The target is large ribosomal subunit protein bL9 from a Planctomycetota bacterium.

Target sequence: MTKGNKLVQVLLMQDVDGLGHTGELVDVSPGHARNFLLPMGKAARPSAENLRLLEQNKAKYEAQIKERKSKLEELAKAIPETNVTIEMKVNADGTLYGAVNEKMISQAMQNAGLDIHPQNVRLEQPIKEHGQFDVPIHVYDEVIVEARIWVVQAAS

Starting minibinder: DIEALFAAIAFVMNADFFEEDFDDEYYDLRREATENARDQVEEALEEYEESGVFSEEELLMLIIALPMLEQILEELDEAEDDSHQ

Folding the sequences together gives this model.
């Protein structure tokens, strides 16, 4: 080798075509970093200490990702296995006194031990009749599972 | 906004590259920006646990950014002390 090959390592802050995805460490030419990636905020240069910490703790960071995701994976498994019941009053003609919305579904799921918030409930329109409904619940990333929701008439 | 947070992280990590001299005002501004970014990363990690709104790549960035931001704060504390001598 008659010429030193000097690359600089940068952390991508967004997807960059031809280089990689957000969160990847990539080796680039100093000019590419200096003139494009760093000034435009497309990448950041971690310190030598930050790089050392990443190398030393790789398994720890992977375990942290897995742990945070495992809580949501457990929730995703529990949702289709849990029957959730909502009692609704009916009008004199037998129709529901109102409609079941995302907030009501979220509350009923929380009462059944499923930590689901209204923004996770993918209900196309409020439920206006009693019966069994499969309601899509977004849990994380692209994972959507169906909750079995029983809308029943309140006992008289 | 996750994109704004990642831009803020890039700003504080790249500060030495864009600034040749530091004065007291610069140290204060960078410290404040770094503290704000760290707090926002902690909030975003809590949001992920509640709703799963981020991709795996975004989650990885949040997880690795926290110790990096804390290291920058430690370095700023040491550099600020030296500059006041």
């Amino acid at each position: 080798m008659t010429k030193g090959n000097k690359l600089v390592q940068v952390l991508l802050m967004q997807d960059v075509d031809g280089l990689g995805h957000t969160g990847e460490l990539v080796d680039v030419s100093p000019g590419h970093a200096r003139n494009f990636l760093l000034p435009m905020g497309k990448a950041a240069r971690p310190s030598a200490e930050n790089l050392r910490l990443l190398e030393q703790n790789k398994a720890k960071y992977e375990a942290q990702i897995k742990e945070r995701k495992s809580k949501l994976e457990e929730l995703a498994k529990a949702i289709p296995e849990t029957n959730v019941t909502i009692e609704m009053k009916v009008n004199a003609d037998g129709t529901l006194y109102g409609a079941v919305n995302e907030k009501m579904i979220s509350q009923a799921m929380q009462n059944a031990g499923l930590d689901i918030h209204p923004q996770n409930v993918r209900l196309e329109q409020p439920i206006k009749e009693h019966g069994q409904f499969d309601v899509p619940i977004h849990v994380y990333d692209e994972v959507i599972v169906e909750a079995r929701i029983w809308v029943v008439q309140a006992a008289s | 906004d996750i994109e704004a947070l990642f831009a803020a992280i890039a700003f504080v990590m790249n500060a030495d590259f864009f600034e040749e001299d530091f004065d007291d005002e610069y140290y204060d501004l960078r410290r404040e920006a770094t503290e704000n970014a760290r707090d926002q990363v902690e909030e975003a990690l809590e949001e992920y646990e509640e709703s799963g709104v981020f991709s795996e790549e975004e989650l990885l960035m949040l997880i690795i950014a926290l110790p990096m931001l804390e290291q920058i704060l430690e370095e700023l504390d040491e550099a600020e002390d030296d500059s006041h001598q």

Nothing here was measured: every structure and outcome is a computed prediction.

Problem: Is Glu57→Leu in the binder bad news for binding?

Solution: Yes, predicted binding falls. Glu57, in the binder's third helix, rests against target Thr22, and with leucine the model cannot place the binder reliably. This spot may prefer a polar side chain.

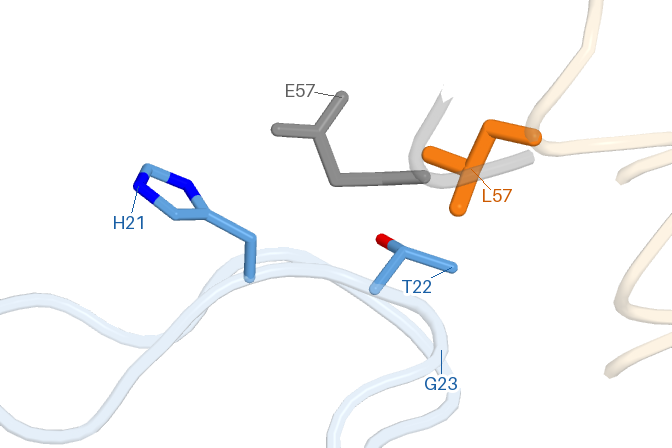
Glu57→Leu near target His21, Thr22 and Gly23, with the old side chain gray, the new one orange and the target blue. Each close-up shows one of several predicted models, with close polar atoms joined by dashes; only those that persist from model to model count as bonds in the text.

Problem: Does Met61→Asn strengthen or weaken the complex?

Solution: It weakens the modelled complex. Binder Met61, one turn further along, lies against target Leu11, Met13 and Thr22. Short, polar asparagine probably covers this greasy patch poorly, and the binder's placement becomes uncertain.

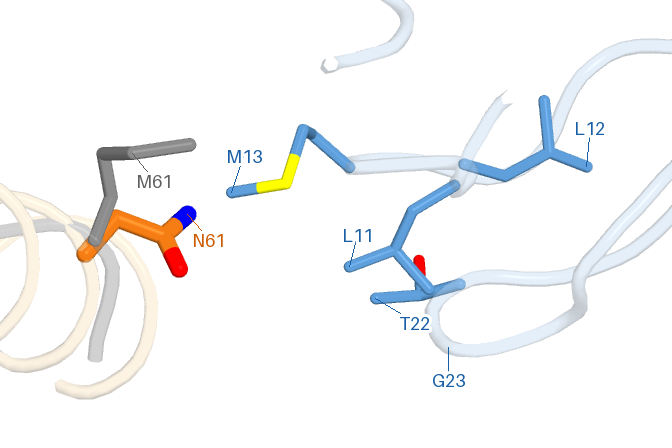
Met61→Asn beside target Leu11, Met13 and Thr22.

Problem: Does binding rise after Ile63→Leu?

Solution: Yes, predicted binding rises, and Leu63 enters the working design. Both side chains meet target Tyr61 and Ile65, while binder Ile64 loses touch with target Leu11 and Tyr61. These contacts don't explain the gain, though leucine generally suits a helix better than isoleucine.

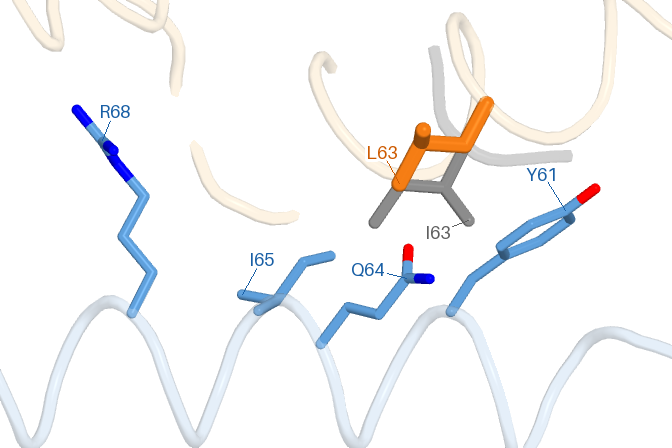
Ile63→Leu beside target Tyr61 and Ile65.

Problem: Should we expect Glu50→Gln to boost binding?

Solution: No, expect about the same, so the edit is left out. Glu50, in the binder's second helix, only grazes target His117 and Gln119. Glutamine settles against His117 and a few contacts form elsewhere, to no evident benefit.

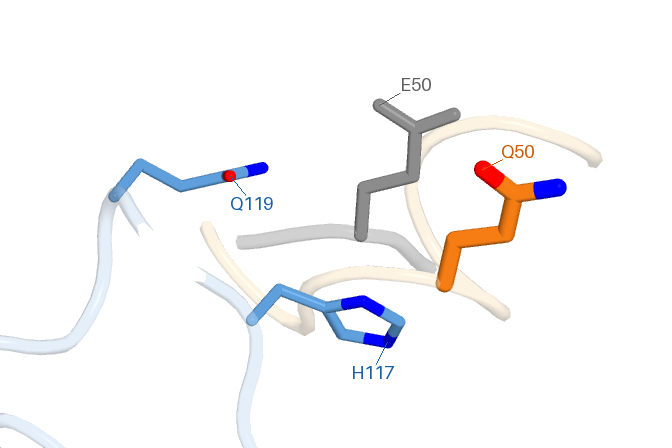
Glu50→Gln near target His117 and Gln119.

Problem: Is Ala7→Arg/Phe11→Pro bad news for binding?

Solution: Yes, predicted binding drops sharply. Neither position in the binder's first helix had a consistent target contact, yet the model now finds no dependable arrangement. Proline breaks helical hydrogen bonding and is the natural suspect, but arginine may share the blame.

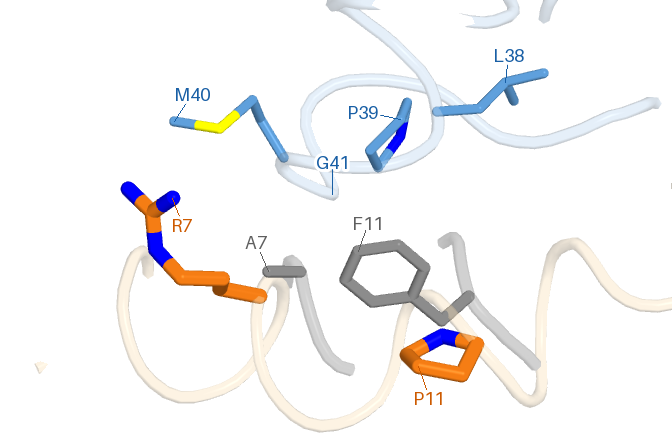
Ala7→Arg/Phe11→Pro near target Leu38, Pro39, Met40 and Gly41.

Problem: Does Asn14→His strengthen or weaken the complex?

Solution: The model says it weakens it. Asn14, in a binder loop, touches target Leu38 and Ala44 and hydrogen-bonds to the backbone of target Ala43 and Arg45. A histidine ring probably cannot reproduce the amide's geometry, and no convincing placement emerges.

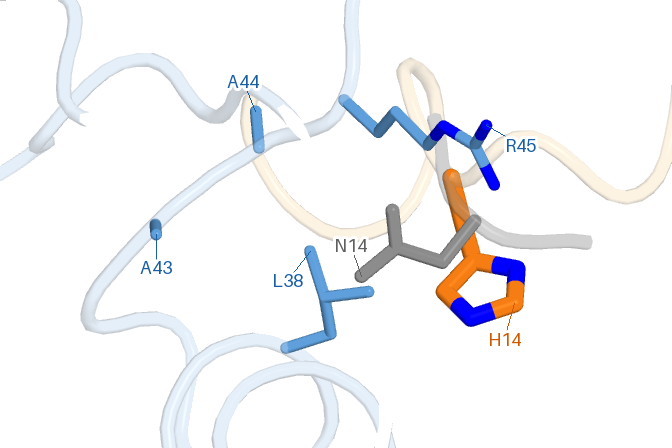
Asn14→His beside target Leu38, Ala43, Ala44 and Arg45.

Problem: Does binding rise after Tyr48→His/Glu56→Val?

Solution: No, computed binding falls. Binder position 48 trades packing against target Arg68 for a backbone hydrogen bond to it. Val56, in the third helix, still touches target Ile65 but cannot keep glutamate's salt bridge to target Lys69. Either change could outweigh the contacts gained elsewhere.

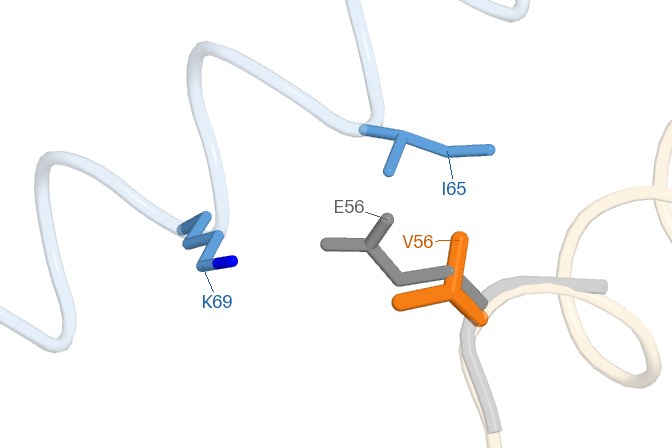
Glu56→Val beside target Ile65 and Lys69.

Problem: Should we expect Ala10→Phe/Glu75→Tyr to boost binding?

Solution: No, expect a steep decline. Binder Ala10 nestles against target Met13 and Gly41, whereas binder Glu75 merely brushes target Ser47. The model cannot seat the variant with confidence. Crowding at position 10 is plausible, though the pair leaves it unproven.

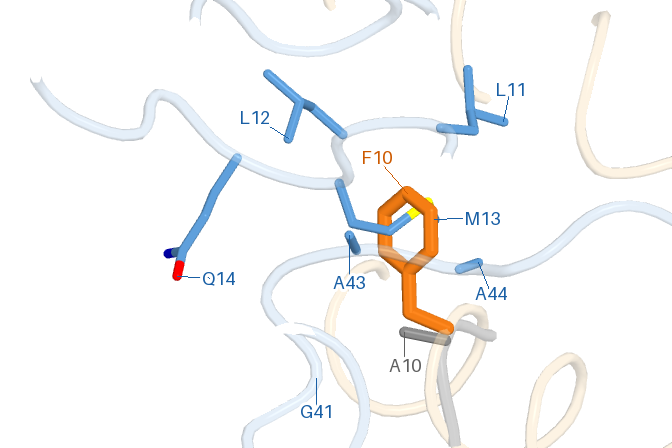
Ala10→Phe near target Met13, Gly41 and Ala44, with the variant overlaid on the earlier design's pose.

Problem: Is Ser55→Gln bad news for binding?

Solution: No, it is good news in the model, and Gln55 joins the working design. Serine in this binder loop had no lasting target contact, while glutamine just reaches target Asp141. Binder Phe54 now leans on target Arg68 and Leu72, and binder Tyr48 swaps its packing against Arg68 for a backbone hydrogen bond. The benefit may come from repositioning the loop.

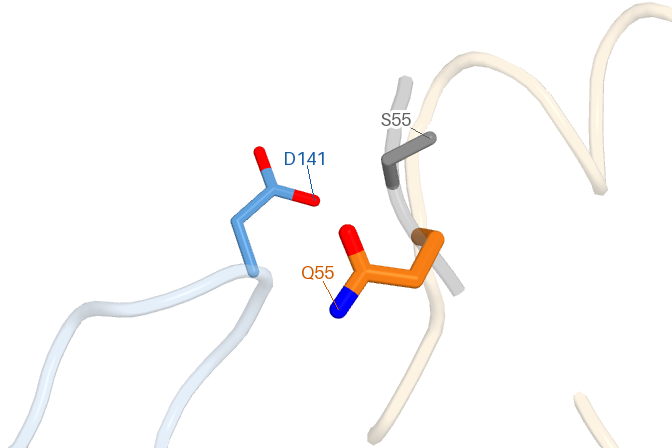
Ser55→Gln near target Asp141.

Problem: Does Phe18→His/Glu56→Lys strengthen or weaken the complex?

Solution: It weakens the predicted complex. Binder loop residue 18 loses its hold on target Pro39, and binder Ala10 and Phe17 also shed contacts. Lys56 removes an awkward pairing of negative charges with target Asp141, but gives up a backbone hydrogen bond to it and the salt bridge to target Lys69. Both candidates lacking that bridge fare worse, although each carries a second edit.

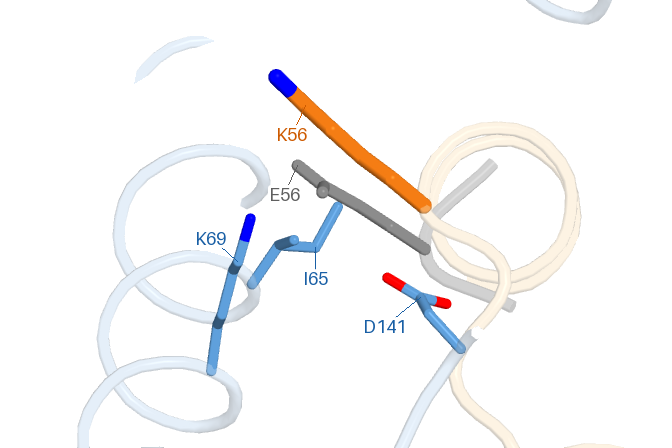
Glu56→Lys near target Ile65, Lys69 and Asp141.

Problem: Does binding rise after Ala7→Gln/Ile64→Leu?

Solution: Yes, modelled binding rises, and the working design takes both edits. Binder Ala7 only skimmed target Gly41, but glutamine hydrogen-bonds to the backbone of target Met40, which binder Phe11 now also touches. Binder Ile64 met only target Leu54, whereas leucine also reaches Asn57, Lys58 and Tyr61 along that target helix. Either edit could account for the gain.

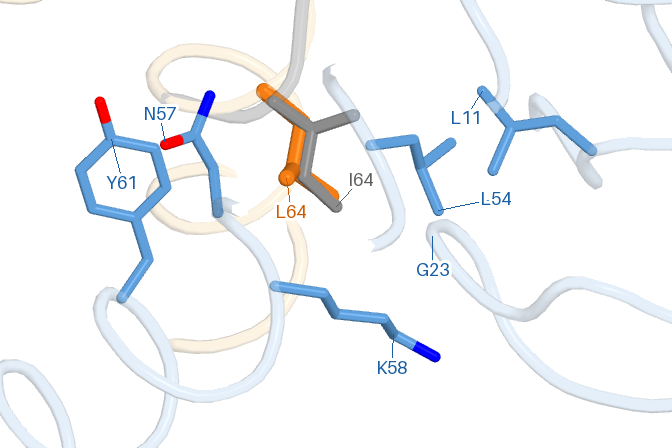
Ile64→Leu beside target Leu54, Asn57, Lys58 and Tyr61.

Problem: Should we expect Ala10→Gly to boost binding?

Solution: No, expect a decline. Without its methyl group, binder position 10 loses contact with target Met13 and Gly41, and glycine may also loosen the helix. Together with the phenylalanine candidate, this suggests a space suited to a small side chain.

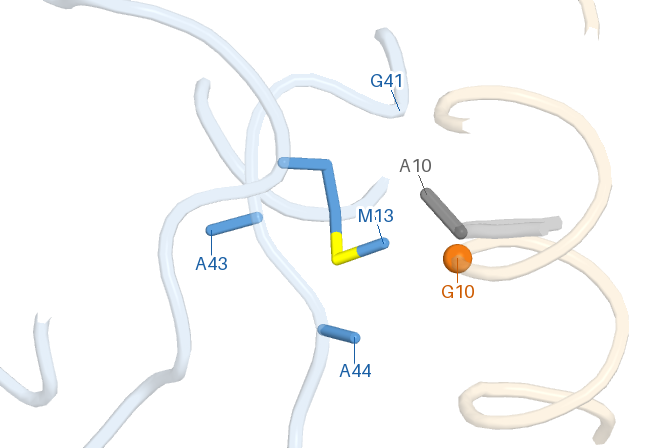
Ala10→Gly near target Met13 and Gly41.

Problem: Is Glu57→Thr bad news for binding?

Solution: It is neither good nor bad in the model, so Glu57 stays. Binder Glu57 now touches target His21 but sits near the similarly charged target Asp15. Threonine drops both relationships and just grazes target Thr22, so the effects may cancel. Given the earlier leucine result, polarity may matter more here than charge.

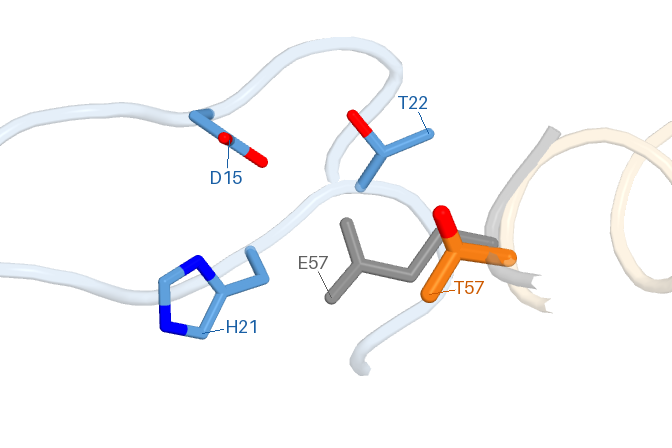
Glu57→Thr near target Asp15, His21 and Thr22.

Problem: Does Glu50→Gln strengthen or weaken the current complex?

Solution: It does neither in the prediction and is again left out. Binder Glu50 brushes target Gln119, and glutamine adds only a faint touch of target His117. Charge seems unimportant at this edge.

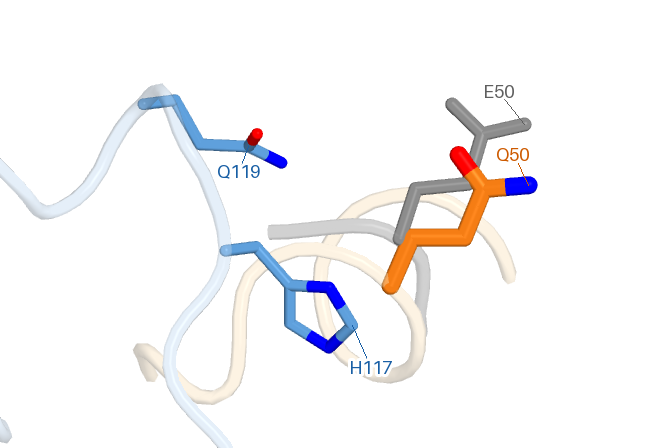
Glu50→Gln near target His117 and Gln119.

Problem: Does binding rise after Phe54→Tyr/Glu75→Tyr?

Solution: No, predicted binding falls. Binder Phe54 sits among target Ile65, Arg68, Lys69, Leu72 and Tyr140, but tyrosine retains only a glancing contact with target Asp141. Its hydroxyl may be unwelcome among those hydrocarbon surfaces. Binder position 75 also loses light contacts with target Ser47 and Glu49, so the cause is not isolated.

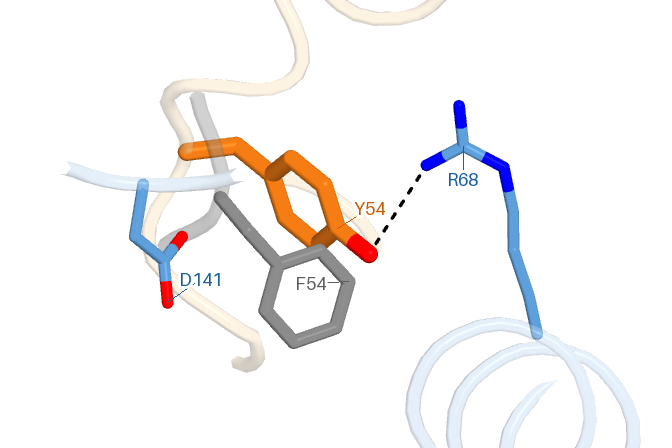
Phe54→Tyr near target Arg68 and Asp141, with the old binder overlaid on the new pose.

Problem: Should we expect Met13→Leu/Gln71→Asn to boost binding?

Solution: Yes, a boost is predicted, and both edits enter the working design. Binder Met13 rested on target Ala44 and Pro46, while leucine touches that region more lightly and broadly. Binder Asn71 keeps glutamine's contact with target Leu53 and exchanges one with target Glu49 for a hydrogen bond to target Asn50. That bond may help, but credit cannot be assigned. The gain comes despite binder Gln7 and Phe11 releasing target Met40.

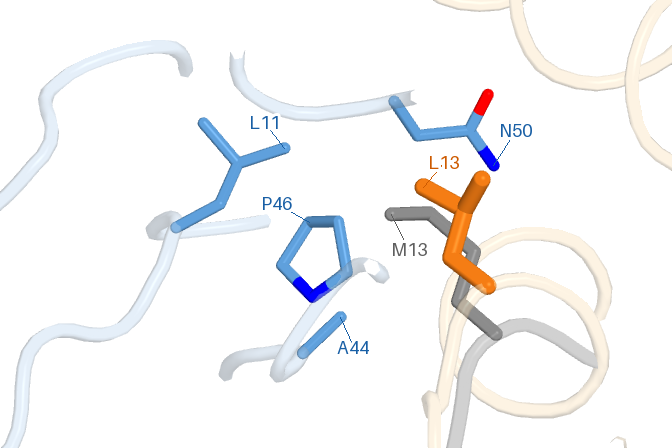
Met13→Leu near target Leu11, Ala44, Pro46 and Asn50.

Problem: Is Glu50→Tyr/Met61→Phe bad news for binding?

Solution: Yes, computed binding declines. Binder Tyr50 goes beyond glutamate's light touch, lying against target His117 and Gln119 and making a backbone hydrogen bond with target Asn120. Binder Phe61 keeps methionine's partners and adds target Gly23. However, binder Phe54 loses target Ile65 and Arg68, and binder Gln7 loses target Gly41. The added bulk may shift the binder off more valuable contacts.

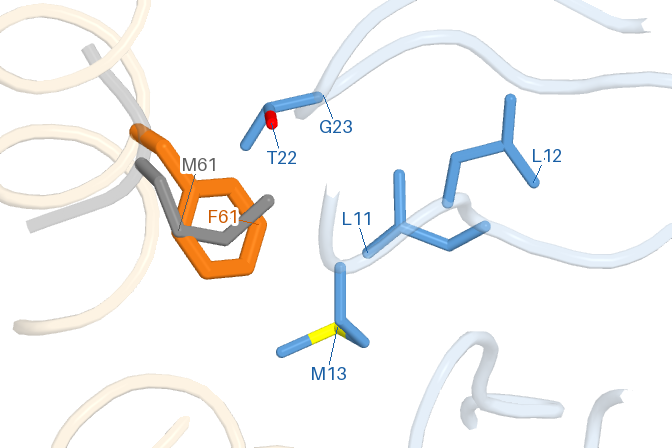
Met61→Phe beside target Leu11, Met13, Thr22 and Gly23.

Problem: Does Leu64→Ser strengthen or weaken the complex?

Solution: It weakens the modelled complex. Binder Leu64 spans target Leu54, Asn57, Lys58 and Tyr61, while serine scarcely reaches Leu54 and Tyr61. Small and polar, it probably leaves this surface underfilled, and new backbone hydrogen bonds elsewhere do not compensate.

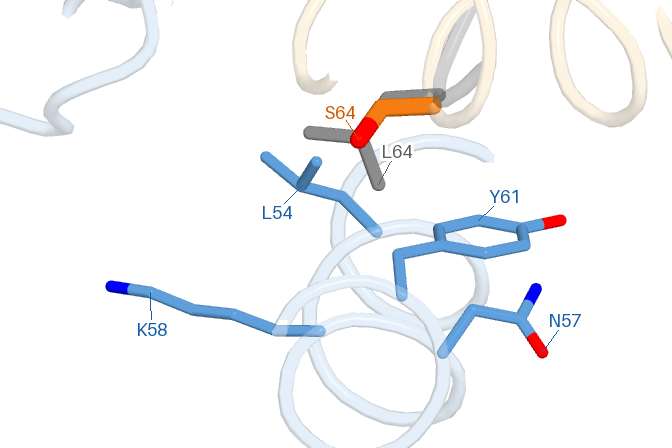
Leu64→Ser beside target Leu54, Asn57, Lys58 and Tyr61.

The best design overall carries Ala7→Gln/Met13→Leu/Ser55→Gln/Ile63→Leu/Ile64→Leu/Gln71→Asn. It is predicted to bind far better than the start, with a confidently modelled interface.

Final sequence: DIEALFQAIAFVLNADFFEEDFDDEYYDLRREATENARDQVEEALEEYEESGVFQEEELLMLLLALPMLENILEELDEAEDDSHQ

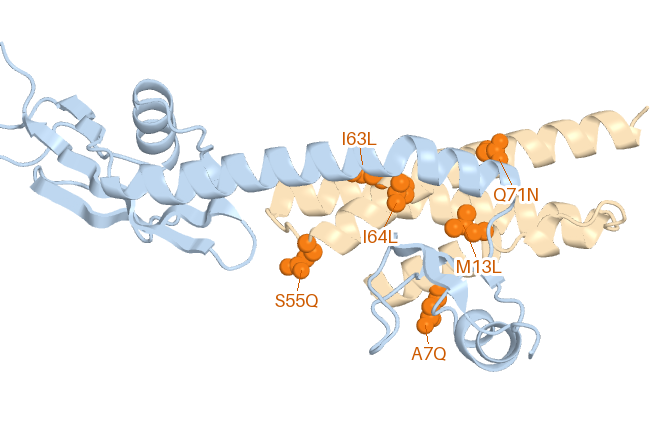
The final complex, with the target pale blue, the binder pale orange and side chains that differ from the start as orange spheres.

The predictions favor a binder whose third helix presents medium-sized hydrophobic side chains: Met61 against target Leu11, Met13 and Thr22, and Leu60, Leu63, Leu64 and Met68 along the target helix from Asn50 to Ile65. They also favor binder Phe54 in the pocket beside target Leu72 and Tyr140, and a small Ala10 against target Met13 and Gly41.

Around this core, the favored polar residues are binder Asn14 in the loop after the first helix, Gln55 bonding to target Asp141, Glu56 pairing with target Lys69, and Asn71 bonding to target Asn50. Support for the last two comes only from paired edits. Glutamate and glutamine serve about equally at binder position 50, as do glutamate and threonine at 57.

The predictions argue against small polar residues at binder positions 61 and 64, glycine at 10, histidine at 14 and leucine at 57. More tentatively, they discourage proline in the first helix, losing the acid at 56, and new aromatic bulk, even where it adds contacts.